Target: phosphoserine phosphatase from Chloroflexota (the sequence may be one domain of it).

Target sequence: MIIQIDFDGTITEEDVSFVLLDTFAEGDWRKWFQQYRENKISVGDFNTKAFAMVKVGSEELLQVARDKVRLRDGLHNLVAYCQERGFRLVIVSNGLDFYIKSILENVGLGNIEAHAAQTRFNPGRLEVQYIGPEGNPLSSGFKEAYTKLFLKQGYRVVYVGNGPSDIFPASLAQHIFARDGLLDSCRERDLACKPFDDLNDVVRGLKLL

Starting binder, a 77-residue minibinder and the first template: MEEEAEAYVESLSPEELREVAAELREKAATDPRLRVMLEYIIMQQSSSSTSAAVEAAARTPEGRRFLGLILVYIARQ

Co-folded model of the target and the binder:
Amino acid sequence: MIIQIDFDGTITEEDVSFVLLDTFAEGDWRKWFQQYRENKISVGDFNTKAFAMVKVGSEELLQVARDKVRLRDGLHNLVAYCQERGFRLVIVSNGLDFYIKSILENVGLGNIEAHAAQTRFNPGRLEVQYIGPEGNPLSSGFKEAYTKLFLKQGYRVVYVGNGPSDIFPASLAQHIFARDGLLDSCRERDLACKPFDDLNDVVRGLKLL
Amino acid sequence: MEEEAEAYVESLSPEELREVAAELREKAATDPRLRVMLEYIIMQQSSSSTSAAVEAAARTPEGRRFLGLILVYIARQ
């Protein structure tokens, strides 16, 4: 069994990129987010355009992430349970690798398998690229590409997420744990899922499978 | 089995792809999971119908792999 879990708003209480953009972006970064939600630009284009409004470097971004971002309760319990049962736990996120790696390392979980947008800090801009599980650049469908891979490898997939964009990879999974926009999306479509408040609820739900 | 399904999709004519699309729509009437999979293809292909989306998806290796996944899912039902 594999647990595919989102990061922003699922492992963390808030979307880390939004916390960073609200803190440092010089302008209305939410106009780019709205275009992404309207399918006018890719998630990669959104991140590139929004973080072009950020003039500080990675050290200042990471300091704010460490200071303002709270982890959702039960992450260590979920990791321990997956290890005890021999379940593969994989973070697959549209978020940015630099803050995901730093946040996980700060809580002693830097060894969790994680796939996210690759970032490079060039003078005056942050470059964002999604590299799919076959090593190819992707403009869309990053989370779905990993879900498809895990199914092709013969895993039963459990999907854990919070955002409305998670509905598509979640629909490929055998079991769905959902909160917020994903929960609403599942209910609107009569797609079976289990609500969760924290990751201890996910552990309890996994024990009932 | 997914590789066989992908190769099967690649072998289909436009008429056969329309028949596959019609079957998917029929089965989606009682399968919410399949309905969401079809929403995904329609959105990803910027299409107005299941038939147009299936035909467009079949033109790319990525789309054929996804259609193959759907066909395996249906076969296991």
């Amino acid at each position: 069994m594999i647990i595919q879990i989102d990061f922003d708003g699922t492992i963390t209480e808030e979307d880390v990129s939004f916390v960073l953009l609200d803190t440092f972006a010089e302008g209305d970064w939410r106009k780019w987010f709205q275009q992404y939600r309207e399918n006018k630009i890719s998630v990669g284009d959104f991140n590139t355009k929004a973080f072009a409004m950020v003039k500080v470097g990675s050290e200042e971004l990471l300091q704010v992430a460490r200071d303002k971002v709270r982890l959702r309760d039960g992450l260590h319990n979920l990791v321990a349970y997956c290890q005890e049962r021999g379940f593969r736990l994989v973070i697959v996120s549209n978020g940015l690798d630099f803050y995901i790696k730093s946040i996980l390392e700060n809580v002693g979980l830097g060894n969790i398998e994680a796939h996210a947008a690759q970032t490079r800090f060039n003078p005056g801009r942050l470059e964002v690229q999604y590299i799919g599980p076959e090593g190819n650049p992707l403009s869309s469908g990053f989370k779905e590409a990993y879900t498809k891979l895990f199914l092709k490898q013969g895993y039963r997939v459990v999907y854990v997420g919070n955002g409305p964009s998670d509905i598509f990879p979640a629909s490929l999974a055998q079991h769905i744990f959902a909160r917020d926009g994903l929960l609403d999306s599942c209910r609107e479509r009569d797609l079976a899922c289990k609500p969760f408040d924290d990751l201890n609820d996910v552990v309890r739900g996994l024990k009932l499978l | 089995m997914e590789e066989e399904a992908e190769a099967y999709v690649e072998s289909l004519s436009p008429e056969e792809l329309r028949e596959v699309a019609a079957e998917l729509r029929e089965k989606a009437a009682t399968d919410p999971r399949l309905r969401v999979m079809l929403e995904y293809i329609i959105m990803q292909q910027s299409s107005s119908s299941t038939s147009a989306a299936v035909e467009a998806a079949a033109r790319t290796p990525e789309g054929r792999r996804f259609l193959g996944l759907i066909l395996v899912y249906i076969a296991r039902q």

Both the structures and the outcomes on this page are one prediction model's reading of the interface; nothing here was measured in a lab.

## Trial 1: arginine 33 to tryptophan

Arg33 sits on the binder's helix 3. In the template its side chain hydrogen-bonds to the backbone of the target's Ser171, Leu172 and Ala173, and it packs against Ser171, Leu172 and Leu191. The substitution puts a large aromatic ring there.

The binder bearing tryptophan 33 is predicted to underperform the template, which stays as it was. The model finds no reliable placement for Trp33. A likely reason is that tryptophan lacks arginine's charge and most of its capacity for hydrogen bonding.

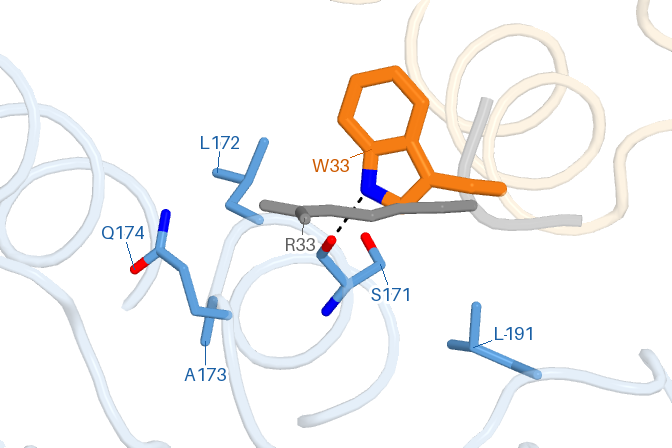
Arginine 33 to tryptophan, with the old side chain in gray, the new one in orange and the target's Ser171, Leu172, Ala173, Gln174 and Leu191 in blue. Dashes in these pictures mark polar contacts in a single prediction; the text follows the consensus of the predictions, so the two can differ.

## Trial 2: arginine 65 to aspartate

Arg65, on the binder's helix 5, makes only slight contact with the target's Glu134. The substitution reverses its charge.

After arginine 65 to aspartate, the predicted affinity for the target is higher, and the new binder becomes the template. Asp65 forms a salt bridge with the target's Lys152, while the neighboring Phe66 of the binder loses its packing on the target's Lys148. The gain probably comes from placing a negative charge beside a positive one.

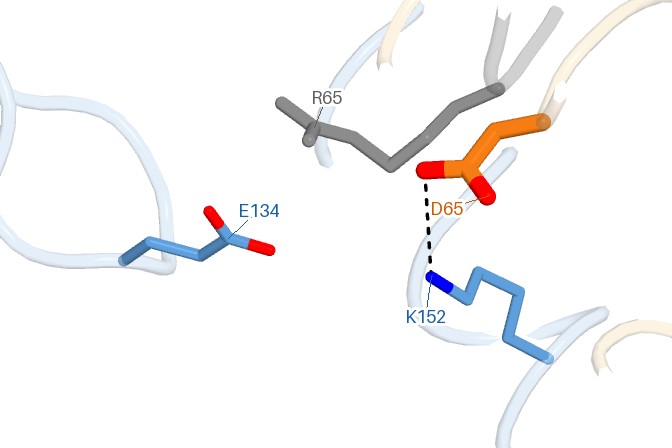
Arginine 65 to aspartate, shown with the target's Glu134 and Lys152.

## Trial 3: arginine 33 to methionine, tyrosine 40 to glutamine

Both positions are on the binder's helix 3. Arg33 still hydrogen-bonds to the backbone of the target's Ser171, Leu172 and Ala173, and packs on Ser171 and Leu191. Tyr40 packs on the target's Glu144 and Phe168.

From what the model says, this pair of substitutions likely diminishes binding, and by a large margin, so the template is kept. Neither new side chain is placed with confidence. Methionine has no charge, and glutamine no aromatic ring, so either loss could matter; the trial cannot separate them.

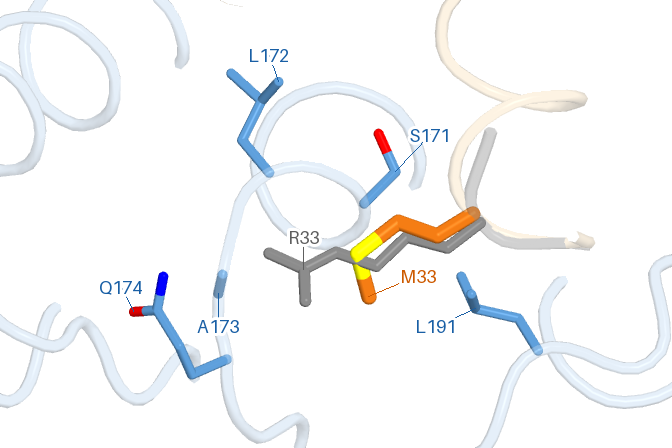
Arginine 33 to methionine, shown with the target's Ser171, Leu172, Ala173, Gln174 and Leu191.

## Trial 4: methionine 37 to glutamine, leucine 69 to valine

Met37, on the binder's helix 3, packs on the target's Leu172. Leu69, on helix 5, packs on the target's Lys148.

With the template as the baseline, the two substitutions together are predicted to raise affinity for the target, and both are carried forward. Gln37 packs on the target's Ser171 and Leu172 and hydrogen-bonds to the backbone of Ser171. Val69 still packs on Lys148, while the binder's Arg33 gives up its hydrogen bond to the backbone of Leu172. Glutamine's polar side chain may explain the gain, since methionine's could not make that bond well, but valine's share is unknown.

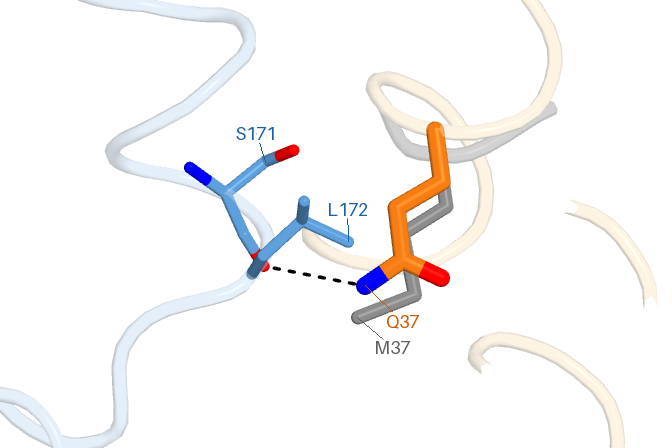
Methionine 37 to glutamine, shown with the target's Ser171 and Leu172.

## Trial 5: arginine 33 to lysine

In the new template, the binder's Arg33 hydrogen-bonds to the backbone of the target's Ala173 and Gln174 and packs on Leu191. Lysine keeps the positive charge on a differently shaped side chain.

The binder bearing lysine 33 is predicted to perform about like the template, which is not replaced. Lys33 reproduces all of arginine's listed contacts. Both side chains are long, positively charged and able to hydrogen-bond, which probably makes them interchangeable here.

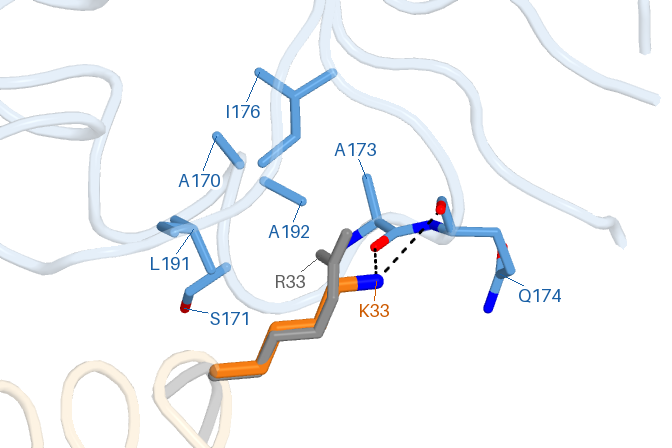
Arginine 33 to lysine, shown with the target's Ala170, Ser171, Ala173, Gln174, Ile176, Leu191 and Ala192.

## Trial 6: valine 36 to isoleucine, phenylalanine 66 to proline

Val36, on the binder's helix 3, packs on the target's Ile167, Phe168, Ser171 and Arg189. Phe66, on helix 5, packs on the target's Lys148 and Leu172.

After these two substitutions, the predicted affinity for the target is much lower, and the template stands. Ile36 keeps valine's contacts and adds Leu191, but Pro66 has no lasting contact and the whole pose shifts. The binder's Glu2 loses its packing on the target's Lys152, and Asp65 its salt bridge with Lys148. Proline tends to disrupt helices, so it is the likelier culprit, though the pair was not split.

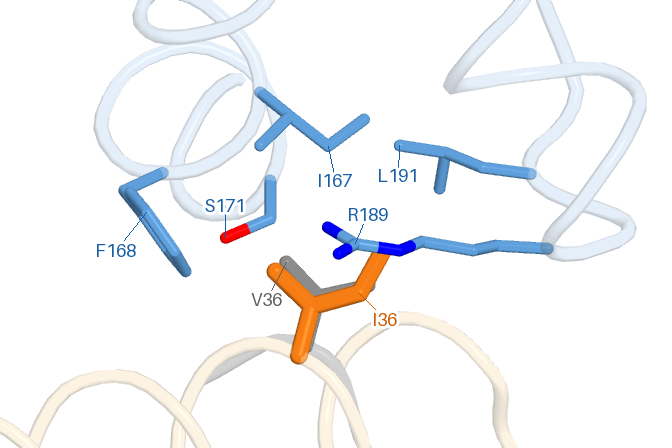
Valine 36 to isoleucine, shown with the target's Ile167, Phe168, Ser171, Arg189 and Leu191.

## Trial 7: glutamine 37 to leucine, tyrosine 40 to isoleucine

The binder's Gln37 hydrogen-bonds to the backbone of the target's Ser171 and packs on Ser171 and Leu172. Tyr40 packs on the target's Glu144 and Phe168. Both substitutions bring in aliphatic side chains.

From what the model says, the pair likely diminishes binding, again by a large margin, and the template is unchanged. Neither Leu37 nor Ile40 settles into a trustworthy position. Leucine cannot make glutamine's hydrogen bond and isoleucine has no aromatic ring, so both may contribute.

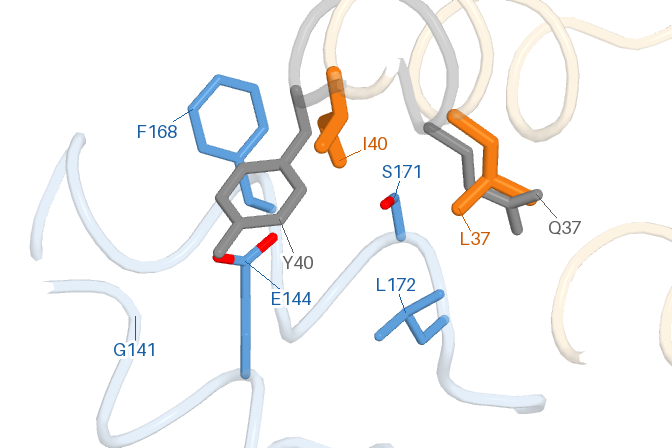
Glutamine 37 to leucine and tyrosine 40 to isoleucine, shown with the target's Gly141, Glu144, Phe168, Ser171 and Leu172.

## Trial 8: arginine 33 to aspartate, tyrosine 40 to phenylalanine

The binder's Arg33 has the contacts described in trial 5, and Tyr40 those in trial 7. One substitution reverses a charge; the other removes only a hydroxyl group.

With the template as the baseline, the pair is predicted to lower affinity for the target by a wide margin, and it is not carried forward. Neither side chain is confidently placed. Since phenylalanine keeps the ring, the reversed charge at position 33 seems the likelier cause, but the missing hydroxyl cannot be ruled out.

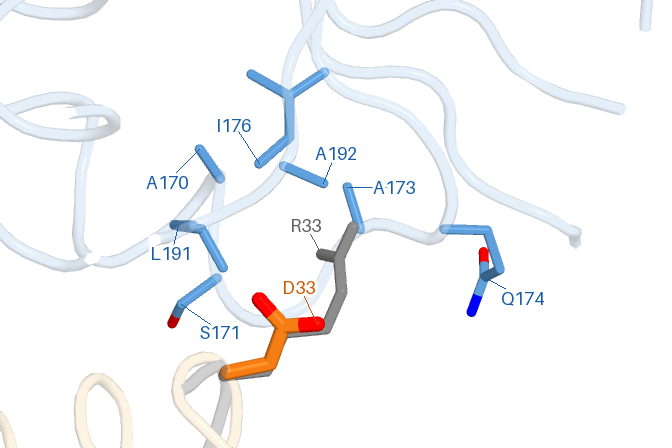
Arginine 33 to aspartate, laid onto the earlier design's pose, with the target's Ala170, Ser171, Ala173, Gln174, Ile176, Leu191 and Ala192.

## Trial 9: aspartate 65 to lysine, phenylalanine 66 to lysine

On the binder's helix 5, Asp65 forms salt bridges with the target's Lys148 and Lys152, and Phe66 packs on Lys148 and Leu172.

The binder bearing both lysines is predicted to underperform the template badly, so the template remains. The model places neither lysine with confidence. Two added positive charges facing two target lysines would be expected to repel, though how the loss divides between the positions is unknown.

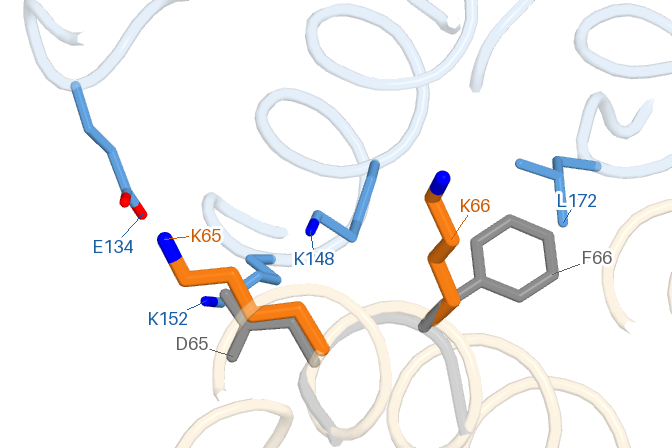
Aspartate 65 to lysine and phenylalanine 66 to lysine, laid onto the earlier design's pose, with the target's Glu134, Lys148, Lys152 and Leu172.

## Trial 10: glutamate 39 to aspartate

Glu39, on the binder's helix 3, packs on the target's Phe168 and forms a salt bridge with Arg189. Aspartate carries the same charge on a shorter side chain.

After glutamate 39 to aspartate, the predicted affinity for the target is lower, and the template is kept. Asp39 retains the salt bridge with Arg189 but no longer packs on Phe168. The shorter side chain probably accounts for that lost contact.

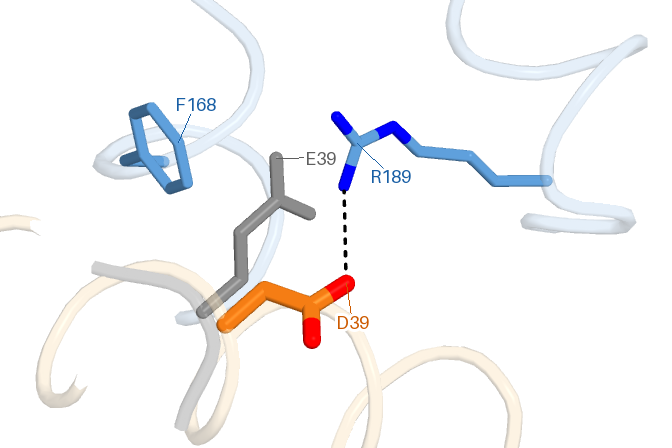
Glutamate 39 to aspartate, shown with the target's Phe168 and Arg189.

## Trial 11: glutamate 2 to lysine, arginine 35 to lysine

Glu2, on the binder's helix 1, packs on the target's Lys152. Arg35, on helix 3, only grazes the target's Arg189.

From what the model says, the two substitutions together likely diminish binding, and the template stays. Neither new lysine keeps a steady contact, and the binder's Gln37 loses its packing on the target's Ser171. At position 2, a positive charge now faces Lys152, so repulsion is a plausible reason, but the effect of position 35 is not isolated.

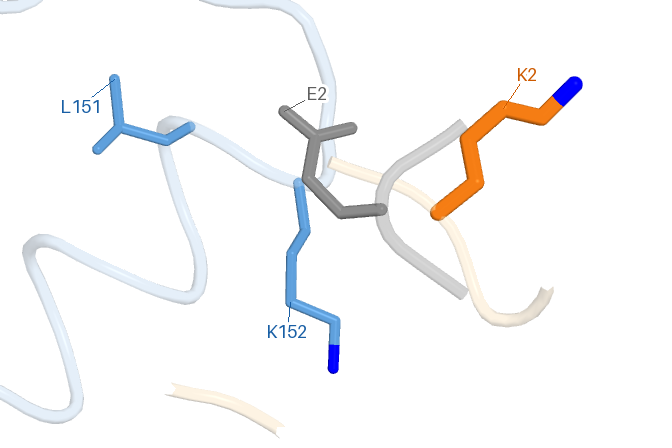
Glutamate 2 to lysine, shown with the target's Leu151 and Lys152.

## Trial 12: glutamate 39 to aspartate, tyrosine 40 to glutamine

The binder's Glu39 packs on the target's Phe168 and pairs with Arg189, while its neighbor Tyr40 packs on Glu144 and Phe168.

With the template as the baseline, this pair is predicted to lower affinity for the target greatly, and it is dropped. Neither side chain has a dependable placement. Aspartate 39 alone, on this same template, brings a smaller predicted loss, so glutamine 40 appears to add to the damage, probably because it lacks the aromatic ring.

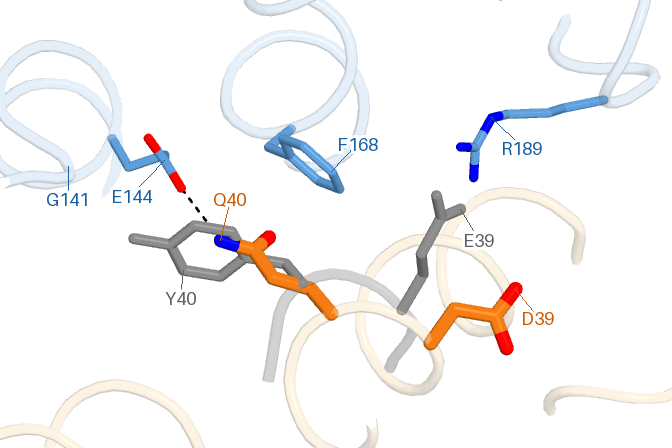
Glutamate 39 to aspartate and tyrosine 40 to glutamine, shown with the target's Gly141, Glu144, Phe168 and Arg189.

## Trial 13: threonine 50 to isoleucine, phenylalanine 66 to methionine

Thr50, on the binder's helix 4, has no steady contact with the target. Phe66, on helix 5, packs on the target's Lys148 and Leu172.

The binder bearing both substitutions is predicted to outperform the template and replaces it. Ile50 still makes no steady contact, and Met66 packs on Leu172 alone. The listed contacts therefore do not explain the gain, nor show which substitution brings it.

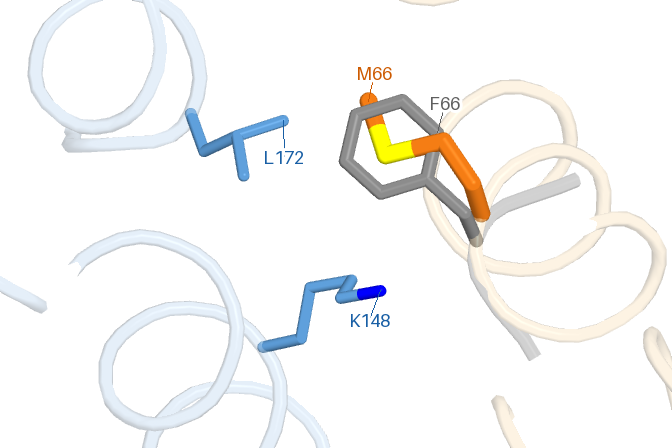
Phenylalanine 66 to methionine, shown with the target's Lys148 and Leu172.

## Trial 14: glutamate 62 to lysine

Glu62, at the binder's helix 5, makes only marginal contact with the target's Lys148. The substitution reverses its charge.

After glutamate 62 to lysine, the predicted affinity for the target is far lower, and the template is retained. Lys62 touches the target's Ser140 and Lys148, both only lightly. Like charges near Lys148 may be part of the reason, but contacts this slight do not account for so large a drop.

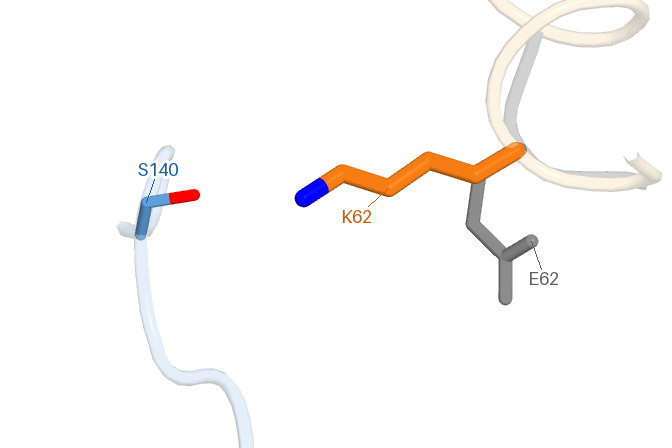
Glutamate 62 to lysine, shown with the target's Ser140.

## Trial 15: glutamate 2 to aspartate, arginine 33 to phenylalanine

The binder's Glu2 packs on the target's Lys152. Arg33 hydrogen-bonds to the backbone of the target's Ser171 and Ala173 and packs on Ser171 and Leu191.

From what the model says, the pair likely diminishes binding, with a large predicted loss, and the template holds. Asp2 has no steady contact. Phe33 packs on Ser171 and Leu172 but makes no hydrogen bonds, as expected of a hydrocarbon side chain. Nearby, the binder's Arg35 gains a bond to the backbone of the target's Arg189, which evidently does not compensate.

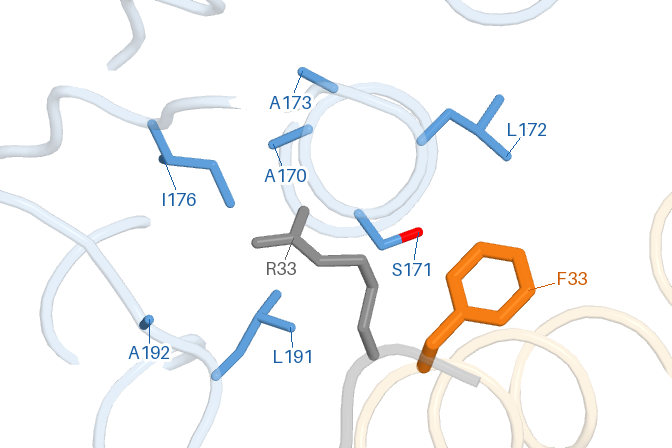
Arginine 33 to phenylalanine, shown with the target's Ala170, Ser171, Leu172, Ala173, Ile176, Leu191 and Ala192.

## Trial 16: valine 36 to arginine, glutamate 39 to aspartate

The binder's Val36 packs on the target's Ile167, Phe168, Ser171 and Arg189. Glu39 packs on Phe168 and forms its salt bridge with Arg189.

With the template as the baseline, the two substitutions are predicted to lower affinity for the target severely, and neither is kept. Both side chains lack a confident placement. Arginine 36 brings bulk and positive charge close to the target's Arg189, a likely source of trouble, though aspartate 39 may share in it.

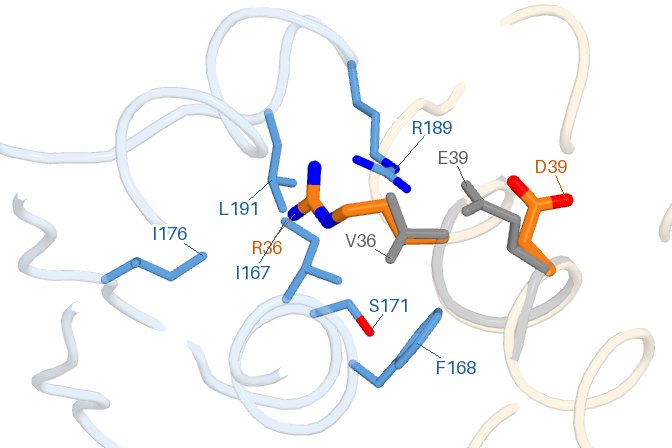
Valine 36 to arginine and glutamate 39 to aspartate, laid onto the earlier design's pose, with the target's Ile167, Phe168, Ser171, Ile176, Arg189 and Leu191.

## Trial 17: proline 32 to alanine, glutamine 37 to histidine

Pro32, on the binder's helix 3, packs on the target's Asp190. Gln37 hydrogen-bonds to the backbone of the target's Ser171 and packs on Ser171 and Leu172.

The binder bearing this pair is predicted to underperform the template, which is left in place. His37 keeps all of glutamine's listed contacts, whereas Ala32 only skims Arg189, Asp190 and Leu191. The smaller side chain at position 32 may be the weaker point, but the trial does not isolate it.

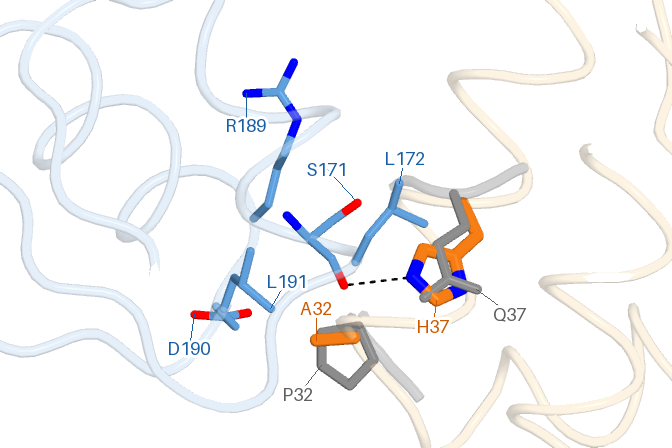
Proline 32 to alanine and glutamine 37 to histidine, shown with the target's Ser171, Leu172, Arg189, Asp190 and Leu191.

## The final template

The best design overall is the template from trial 13, predicted to be far better than the starting binder. It carries glutamine 37, isoleucine 50, aspartate 65, methionine 66 and valine 69.

Final sequence: MEEEAEAYVESLSPEELREVAAELREKAATDPRLRVQLEYIIMQQSSSSISAAVEAAARTPEGRDMLGVILVYIARQ

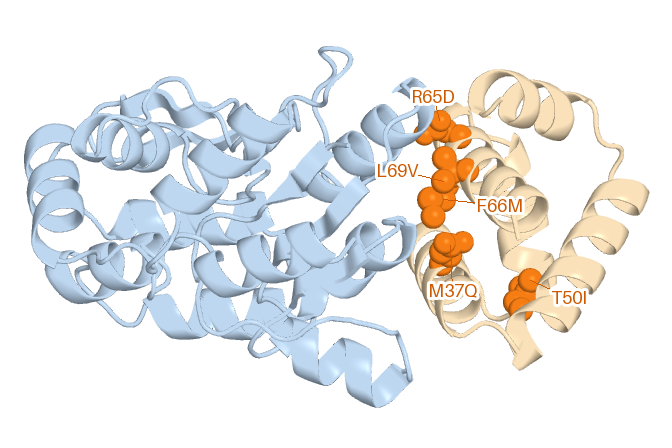
The whole final complex, with the target in pale blue, the binder in pale orange and the side chains that differ from the start as orange spheres.

## What this target wants from a binder

The predictions favor a helix 3 that carries most of the interface. Position 33 wants a long, positively charged side chain that hydrogen-bonds to the target's backbone around Ser171 to Gln174: arginine and lysine are level, tryptophan alone is worse, and methionine, aspartate and phenylalanine appear only in losing pairs. Position 37 seems to suit glutamine, which is polar and reaches the backbone of Ser171. Position 39 favors glutamate over the shorter aspartate, facing Phe168 and Arg189. Tyrosine is the safest choice at 40, and valine at 36, though their replacements were tried only in pairs.

Helix 5 faces the target's Lys148 and Lys152. Aspartate at 65 is the clearest predicted gain, and glutamate at 62 is best left alone. Methionine at 66 and valine at 69 come from winning pairs, so their own worth is unsettled. On helix 1, glutamate 2 also seems worth keeping beside Lys152.

What to avoid, on these predictions, is added positive charge near those lysines, loss of the charge at 33, and proline within helix 5.